Interviewer: A methionine on a helix of CheA, the bacterial chemotaxis histidine kinase, sits where two loops of a nanobody meet the target.

The target's sequence is MTNENIKIIFAEDDDLTREMYSVKFHIDGFDIVSVRSGKEALKSIENRIPDVIVSDIVMPDGDGLFLLEKVKDKSETKKIPFIVLTNLFSDEDKKEALALGADEYLVKADTTPKNLVEKVKNIIKNK

The nanobody binder starts as QVQLQESGGGLVAAGGSLRLSCAASGNLSDLKAIGWYRQAPGKERELVASIIYGVIIIYADSVKGRFTISRDNAKNTVYLAMASLKPEDTAVYYCAASDDDNFNPLKINPDTYNYWGQGTQVTVSS

Structure prediction before any mutation:
């Protein structure tokens, strides 16, 4: 098991939710950086390009759609797989995220930490 | 199969303390979660405290600062230290655990736990 070189940025403002997902990635051997906002995520990306970005939509100080637009605007980052993980259910929210270039749209109610890890593994494997 | 056995319940005066124990068969490190739920008469089971992935500790808001969950891996035992007890804490306290790889720690309802003890009564007199 050698996930050590797989780098993930995870943006989520709720402390407990962030810790629950992040601990599962740590246990499974990923190099995960967890942040509370889209602006923090952009700073982290500038320091080190991740293999995958996972982000909630609703966050203070730069939400997930803000982050998605910034990532897709730059040639250095636009090809990084971007997974939305959110509580928002509506088809309109999903359509908007996909139109902006999100690679996956996952609802937290349907996505355990184990499920998210498997989605990340699959998206990396297919690229 | 994991078997859970609670002990340490009883009658205590308001403001008093109790320590509950939950002895588990098997190895605590194999569990995704282990902790405590309680059920007052006519109420649904509610989370009290849980240890998740061996490192994350959750408390219900109503017990924060008064209750402490801990574990002893050598004895395969989880403890709930209860202080400053109130009549509202009167309930049957259940030890609960999950070893399911698909365990969802973001759901606090009791359905996410697949092993349960028989329960121990805690009664807090005013």
């Amino acid at each position: 098991m050698t996930n050590e070189n797989i780098k993930i940025i995870f943006a989520e403002d709720d402390d407990l939710t962030r810790e629950m997902y992040s601990v599962k990635f740590h246990i499974d051997g990923f190099d995960i950086v967890s942040v509370r906002s889209g602006k923090e995520a952009l700073k982290s990306i500038e320091n080190r390009i991740p293999d995958v970005i996972v982000s909630d939509i609703v966050m203070p100080d730069g939400d997930g759609l803000f982050l998605l637009e910034k990532v897709k605007d730059k040639s250095e980052t636009k090809k990084i797989p971007f997974i939305v993980l959110t509580n928002l259910f509506s088809d309109e929210d999903k359509k908007e995220a996909l139109a902006l270039g999100a690679d996956e749209y996952l609802v937290k109610a349907d996505t355990t930490p184990k499920n998210l890890v498997e989605k990340v593994k699959n998206i990396i494997k297919n690229k | 199969q994991v078997q859970l056995q609670e002990s340490g319940g009883g009658l205590v005066a308001a403001g008093g303390s109790l320590r509950l124990s939950c002895a588990a068969s098997g190895n605590l490190s194999d569990l995704k979660a282990i902790g405590w739920y309680r059920q007052a008469p006519g109420k649904e089971r509610e989370l009290v405290a849980s240890i998740i992935y061996g490192v994350i500790i959750i408390y219900a808001d109503s017990v924060k600062g008064r209750f402490t969950i801990s574990r002893d891996n050598a004895k395969n035992t989880v403890y709930l230290a209860m202080a400053s007890l109130k009549p509202e804490d009167t309930a049957v306290y259940y030890c609960a655990a999950s070893d399911d790889d698909n365990f969802n720690p973001l759901k606090i309802n009791p359905d996410t736990y697949n092993y349960w003890g028989q329960g121990t009564q805690v009664t807090v007199s005013s």

What surrounds that methionine?

Designer: It is target Met20, numbering each chain sequentially rather than by an antibody scheme. The binder's CDR2 loop lies along its helix, while CDR3 reaches from there to target Pro113 and Lys114. The structures and each mutation's effects are inferred by computation, not measured. Each design is compared with the template, the best one so far.

Interviewer: Binder Pro105, in CDR3, rests on target Met20 and Pro113. What does P105N do to the strength of the complex?

Designer: It greatly weakens it in the prediction, so proline stays. No reliable bound arrangement emerges. A polar amide probably suits these greasy neighbours poorly.

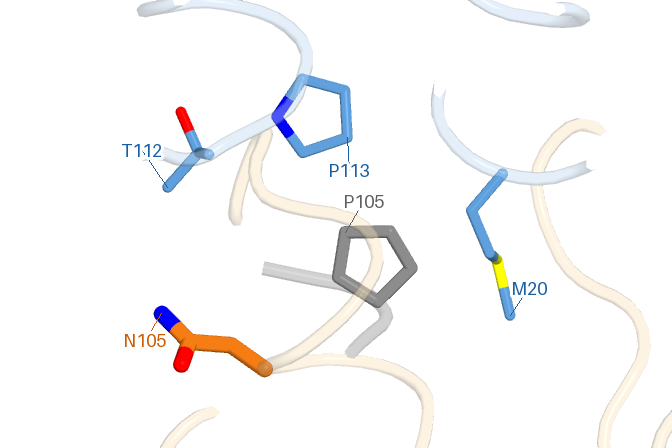
P105N laid onto the template's pose, with the old side chain gray, the new one orange, and target Met20, Thr112 and Pro113 blue. In every panel, a dashed line is a polar contact in that particular model; the text counts only contacts that most of the models share.

Interviewer: Next door, binder Leu106 touches target Thr17, Met20 and Tyr21. Could L106P cost the binder some grip?

Designer: No, the predicted grip stays about the same, and the template stands. Proline makes no lasting contact, but binder Ile108 reaches target Met20 and binder Asp101 gains a salt bridge to target Lys24, perhaps compensating.

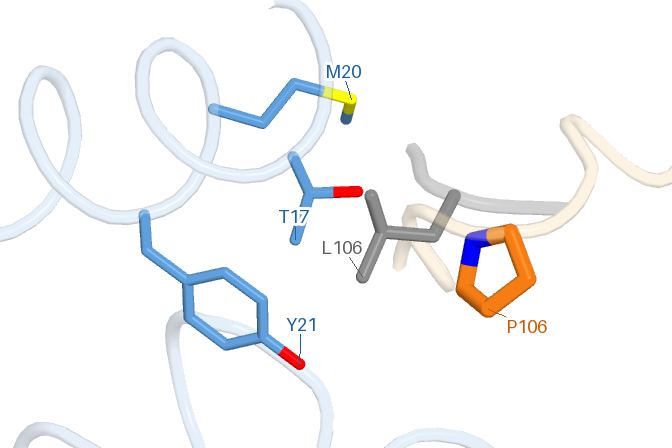
L106P with target Thr17, Met20 and Tyr21.

Interviewer: Binder Ala33, in CDR1, has no consistent target contact. Is binding preserved, improved or reduced following A33Q?

Designer: Improved, as modelled, and this becomes the template. Glutamine also stays off the target, so its effect may be indirect, through the seating of CDR3. Binder Asp101 gains the salt bridge to target Lys24, and binder Asn102 hydrogen-bonds to target Thr112 and leans on Lys114. Binder Leu106 leaves target Met20.

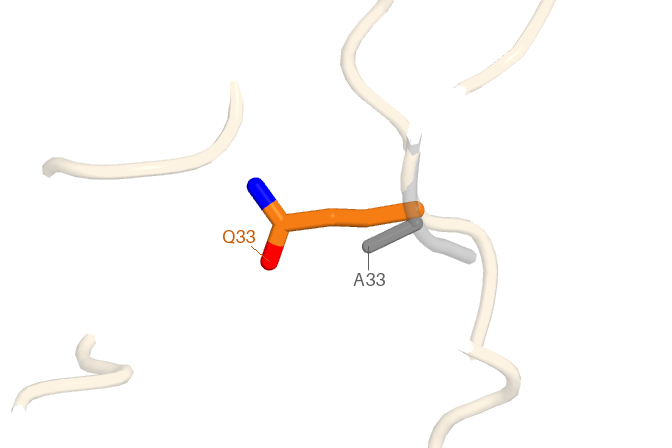
A33Q, with no target residue close enough to draw.

Interviewer: Besides pairing with target Lys24, Asp101 in the binder's CDR3 lies against target Lys114. Is D101Y an upgrade over the template?

Designer: No, it's a large predicted downgrade, and aspartate stays. The binder has no convincing placement. A bulky neutral ring presumably cannot replace a negative charge between two positive lysines.

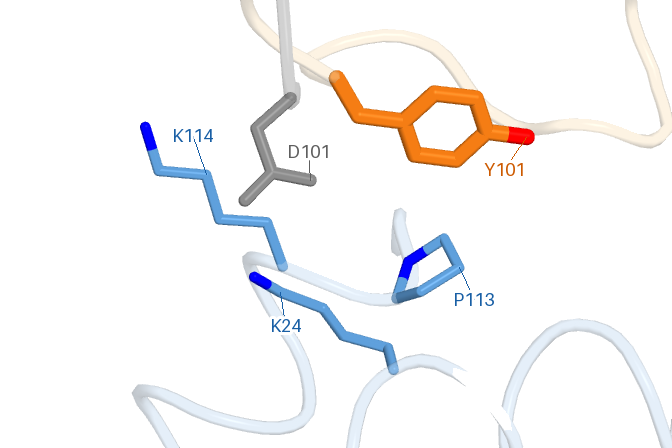
D101Y with target Lys24, Pro113 and Lys114.

Interviewer: Binder Leu106 now rests on target Thr17. What does L106N do to the complex's strength?

Designer: Nothing notable is predicted, so leucine remains. Asparagine hydrogen-bonds to target Tyr21 and the backbone of target Lys108, which it also lies against, while binder Pro105 gains contact with that tyrosine. The new bonds may only repay the cost of taking an amide out of water.

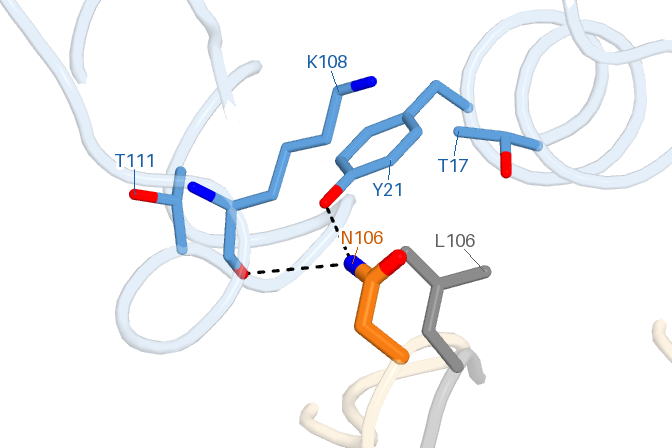
L106N with target Thr17, Tyr21, Lys108 and Thr111.

Interviewer: In CDR2, binder Tyr53 covers target Val23, Lys24 and Ile27. Could Y53W loosen the grip?

Designer: No, the computed grip holds about level, and the template keeps tyrosine. The larger ring adds target Met20 and Pro113, and binder Leu106 reaches target Leu16. However, binder Asn104 and Lys107 lose hydrogen bonds to the target's backbone, so gains and losses may cancel.

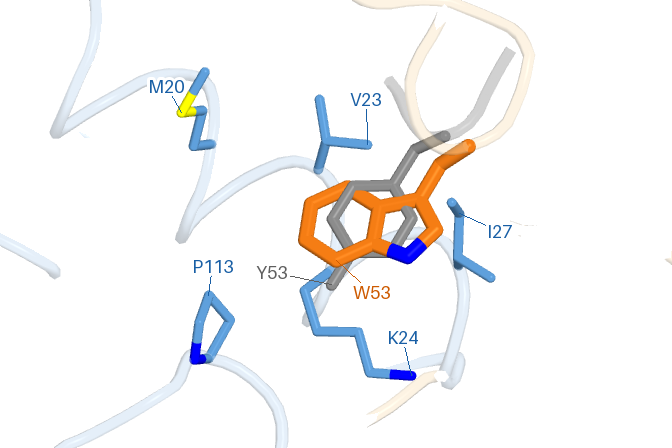
Y53W with target Met20, Val23, Lys24, Ile27 and Pro113.

Interviewer: Binder Pro105 still sits on target Met20 and Pro113. Does P105A preserve, improve or reduce binding?

Designer: It preserves predicted binding, without replacing the template. Alanine keeps both contacts and adds target Tyr21, while other binder residues trade contacts. Given the asparagine result, nonpolar character seems to matter more here than proline's ring.

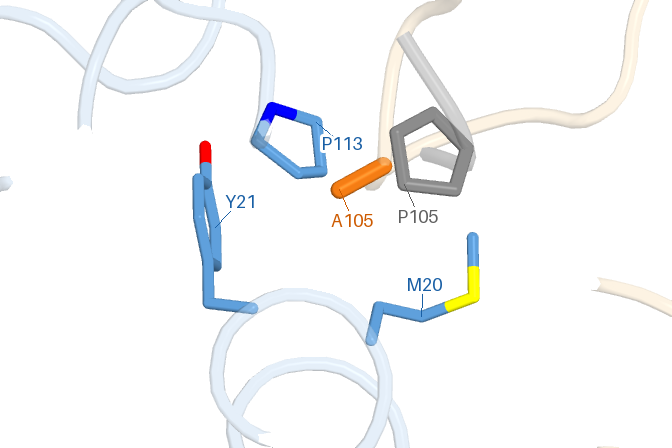
P105A with target Met20, Tyr21 and Pro113.

Interviewer: Binder Ile58, in CDR2, touches target Met20 in this template. Is I58M an upgrade?

Designer: No, it's a sideways move in the prediction and isn't kept. Methionine spans target Leu16 and Met20, while binder Asn102 loses a hydrogen bond to target Asn115. One greasy side chain apparently serves about as well as the other.

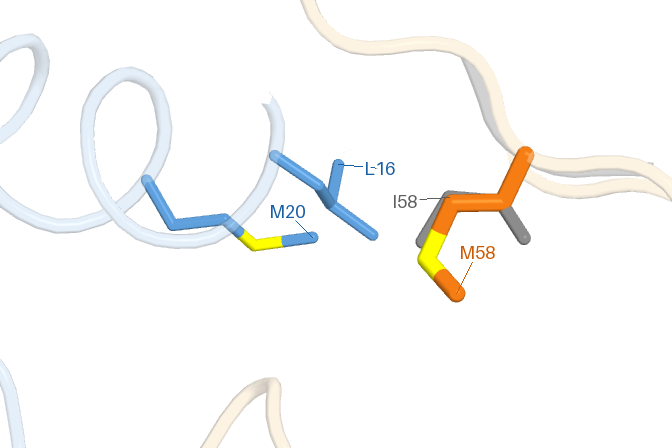
I58M with target Leu16 and Met20.

Interviewer: Back to binder Asp101, between target Lys24 and Lys114. What does D101H do to the strength of the complex?

Designer: It is predicted to weaken it sharply, so the template stands. No dependable pose emerges. Histidine can form hydrogen bonds, but it is usually neutral and likely cannot stand in for the salt bridge.

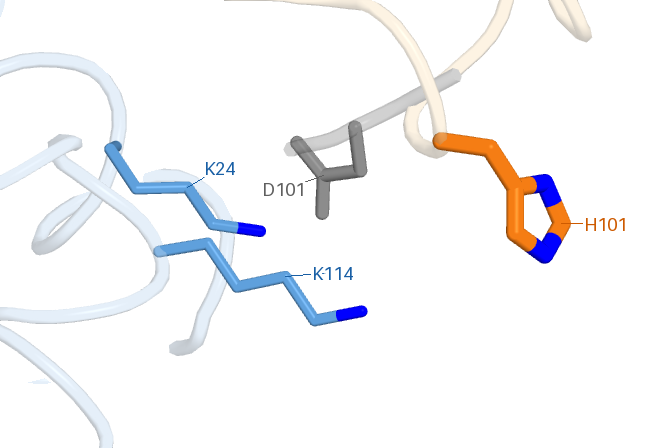
D101H laid onto the template's pose, with target Lys24 and Lys114.

Interviewer: Binder Phe103, in CDR3, only grazes target Thr112 and Pro113. Could F103I cost some grip?

Designer: No, the modelled grip tightens, and F103I joins A33Q in the template. Binder Ile103 and Ile108 both settle on target Met20 as binder Ile58 leaves it. Binder Asn102 rests against target Thr112, giving up Lys114 and Asn115. The smaller, branched side chain may fit beside the methionine more easily than a flat ring.

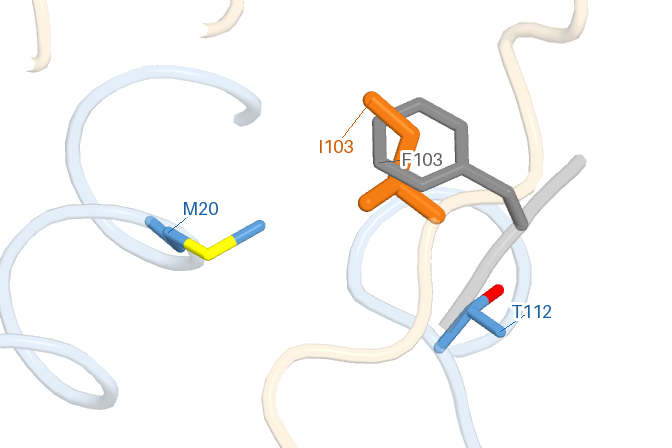
F103I with target Met20 and Thr112.

Interviewer: Binder Asp101 retains its bridge to target Lys24 and its contact with Lys114. Is binding preserved, improved or reduced following D101T?

Designer: Greatly reduced, by the prediction, so aspartate stays. Threonine hydrogen-bonds to target Lys114, which binder Asn102 also touches again, but the salt bridge is gone. Since a small side chain fares badly too, lost charge explains the results here better than bulk.

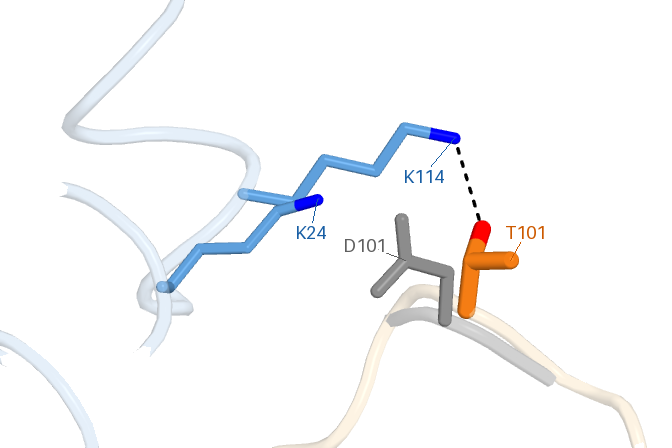
D101T with target Lys24 and Lys114.

Interviewer: Binder Lys32, in CDR1, makes no regular contact with the target. Is K32F an upgrade?

Designer: No, predicted binding moves sideways, and lysine remains. Phenylalanine doesn't engage the target either, which may be why. Binder Asp101 adds a salt bridge to target Lys114, and binder Asn102 touches that lysine too, without evident benefit.

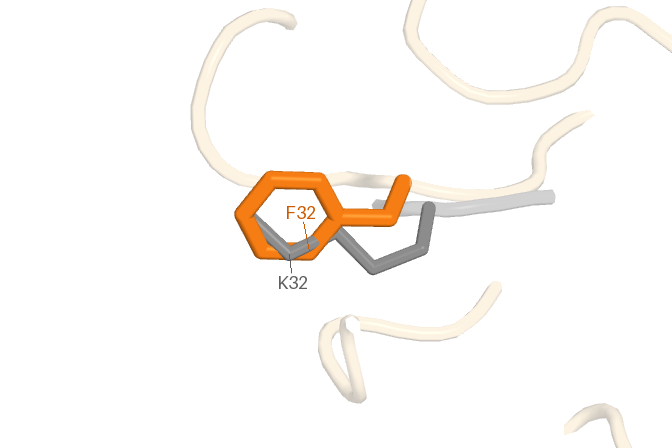
K32F, with no target residue near enough to show.

Interviewer: Binder Ile58 now lies against target Leu16. What does I58L do to the complex's strength?

Designer: Nothing notable, as computed, and the template is unchanged. Leucine makes the same contact. As with methionine, this spot seems to accept different hydrophobic shapes.

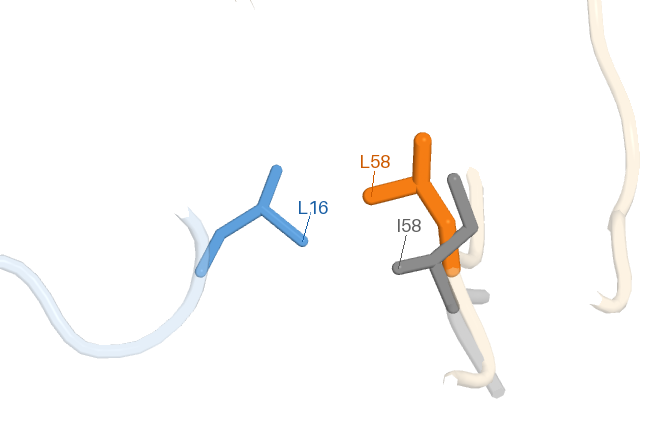
I58L with target Leu16.

Interviewer: Binder Pro105 now nestles against target Met20, Tyr21 and Pro113. Could P105F cost the binder some grip?

Designer: No, the expected grip stays much as before, and proline is retained. Phenylalanine keeps those partners and adds target Thr17. But binder Ile103 and Ile108 leave target Met20, and binder Asn104 loses its hydrogen bond to the backbone of target Ala109. The ring seems to fit at its neighbours' expense.

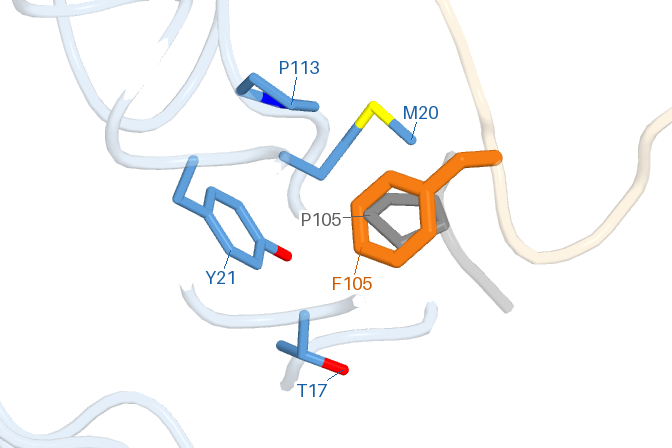
P105F with target Thr17, Met20, Tyr21 and Pro113.

Interviewer: Binder Asp100, in CDR3, has no persistent target contact. Does D100E preserve, improve or reduce binding?

Designer: It improves predicted binding and enters the template. Glutamate has no steady partner on the target either. Binder Tyr53 gains target Pro113, while binder Asn102 leaves target Thr112 and binder Ile103 leaves target Met20. These contacts don't explain the gain.

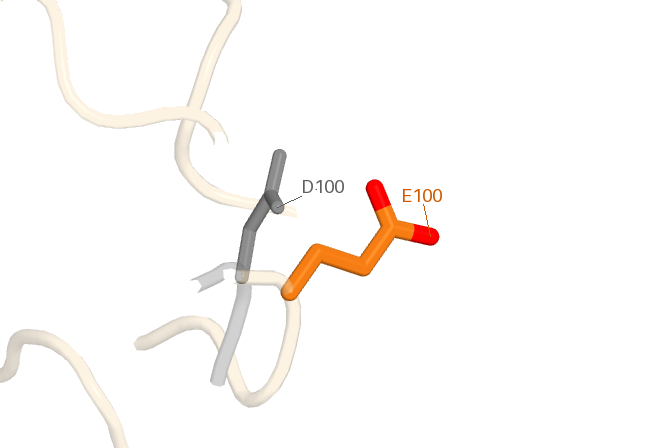
D100E, with no target residue within drawing range.

Interviewer: Binder Pro110, also in CDR3, likewise lacks a stable target contact. Is P110L an upgrade over the template?

Designer: No, it's a predicted downgrade and is dropped. Leucine gains no contact, so the interface offers no explanation. Proline restricts the backbone and may help hold the loop's shape.

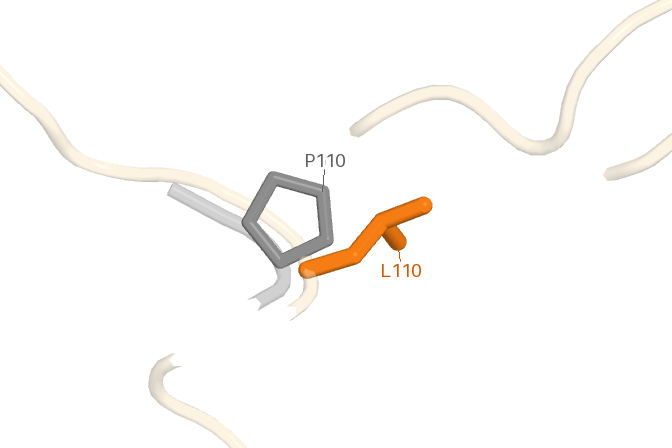
P110L, with no target residue close enough to appear.

Interviewer: Binder Tyr53 now touches target Val23, Lys24, Ile27 and Pro113. What does Y53R do to the strength of the complex?

Designer: It weakens it severely in the prediction, so tyrosine stays. No trustworthy bound arrangement remains. Arginine probably covers this largely nonpolar patch less well than an aromatic ring, and would bring positive charge near target Lys24.

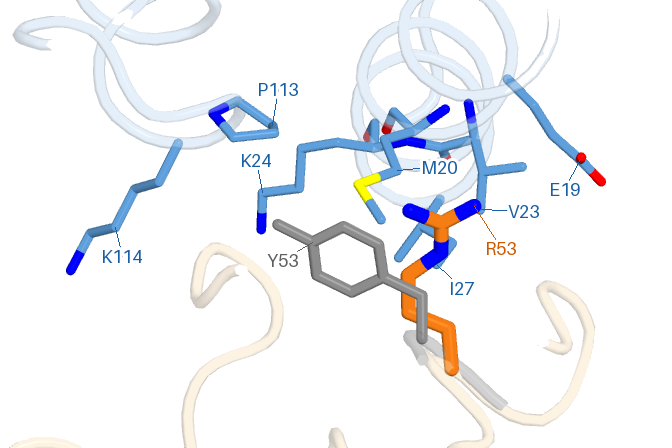
Y53R laid onto the template's pose, with target residues including Val23, Lys24, Ile27 and Pro113.

Interviewer: Binder Pro105 still contacts target Met20, Tyr21 and Pro113. Could P105V loosen the grip?

Designer: No, the modelled grip is about the same, and the template stands. Valine touches the same residues, consistent with a spot that takes nonpolar side chains of various sizes.

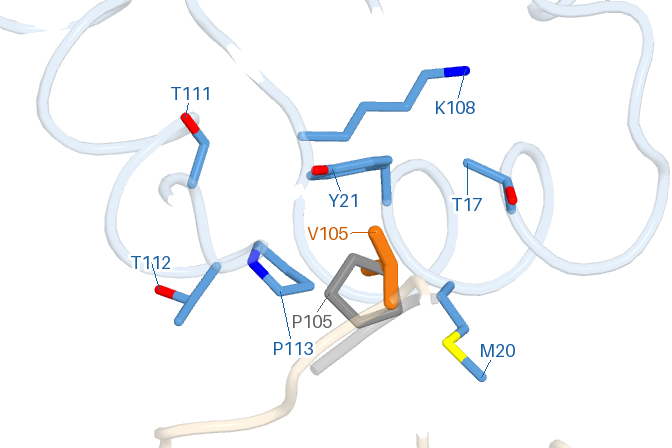
P105V with target residues including Met20, Tyr21 and Pro113.

Interviewer: Which design comes out best overall?

Designer: The one carrying A33Q, D100E and F103I. Its predicted binding is far better than the starting design's, though confidence in its interface is moderate.

Its sequence is QVQLQESGGGLVAAGGSLRLSCAASGNLSDLKQIGWYRQAPGKERELVASIIYGVIIIYADSVKGRFTISRDNAKNTVYLAMASLKPEDTAVYYCAASDEDNINPLKINPDTYNYWGQGTQVTVSS

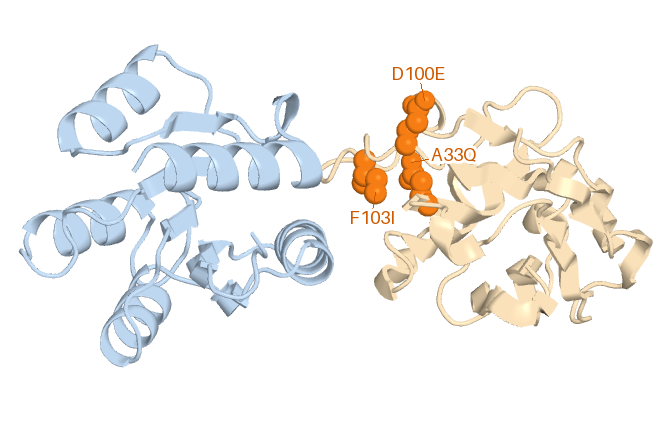
The final complex, with the target pale blue, the binder pale orange, and the A33Q, D100E and F103I side chains as orange spheres.

Interviewer: So what does this target want from a binder?

Designer: The predictions favor hydrophobic cover around target Met20, with a negative charge alongside. Binder Asp101 supplies that charge between target Lys24 and Lys114. Binder position 53 suits an aromatic ring, tyrosine or tryptophan, over target Val23, Lys24 and Ile27. Binder position 105 suits a nonpolar side chain against target Met20, Tyr21 and Pro113. Binder Val55, Ile56 and Ile108 extend the cover, though their alternatives are untested, while positions 58 and 106 tolerate the replacements tried.

The predictions also favor binder Gln33, Glu100, Ile103 and Pro110, although none holds a steady target contact in the final design, so loop shape may matter too. They argue against removing the binder's charge at 101, putting asparagine at 105, replacing Pro110 with leucine, or bringing arginine to 53.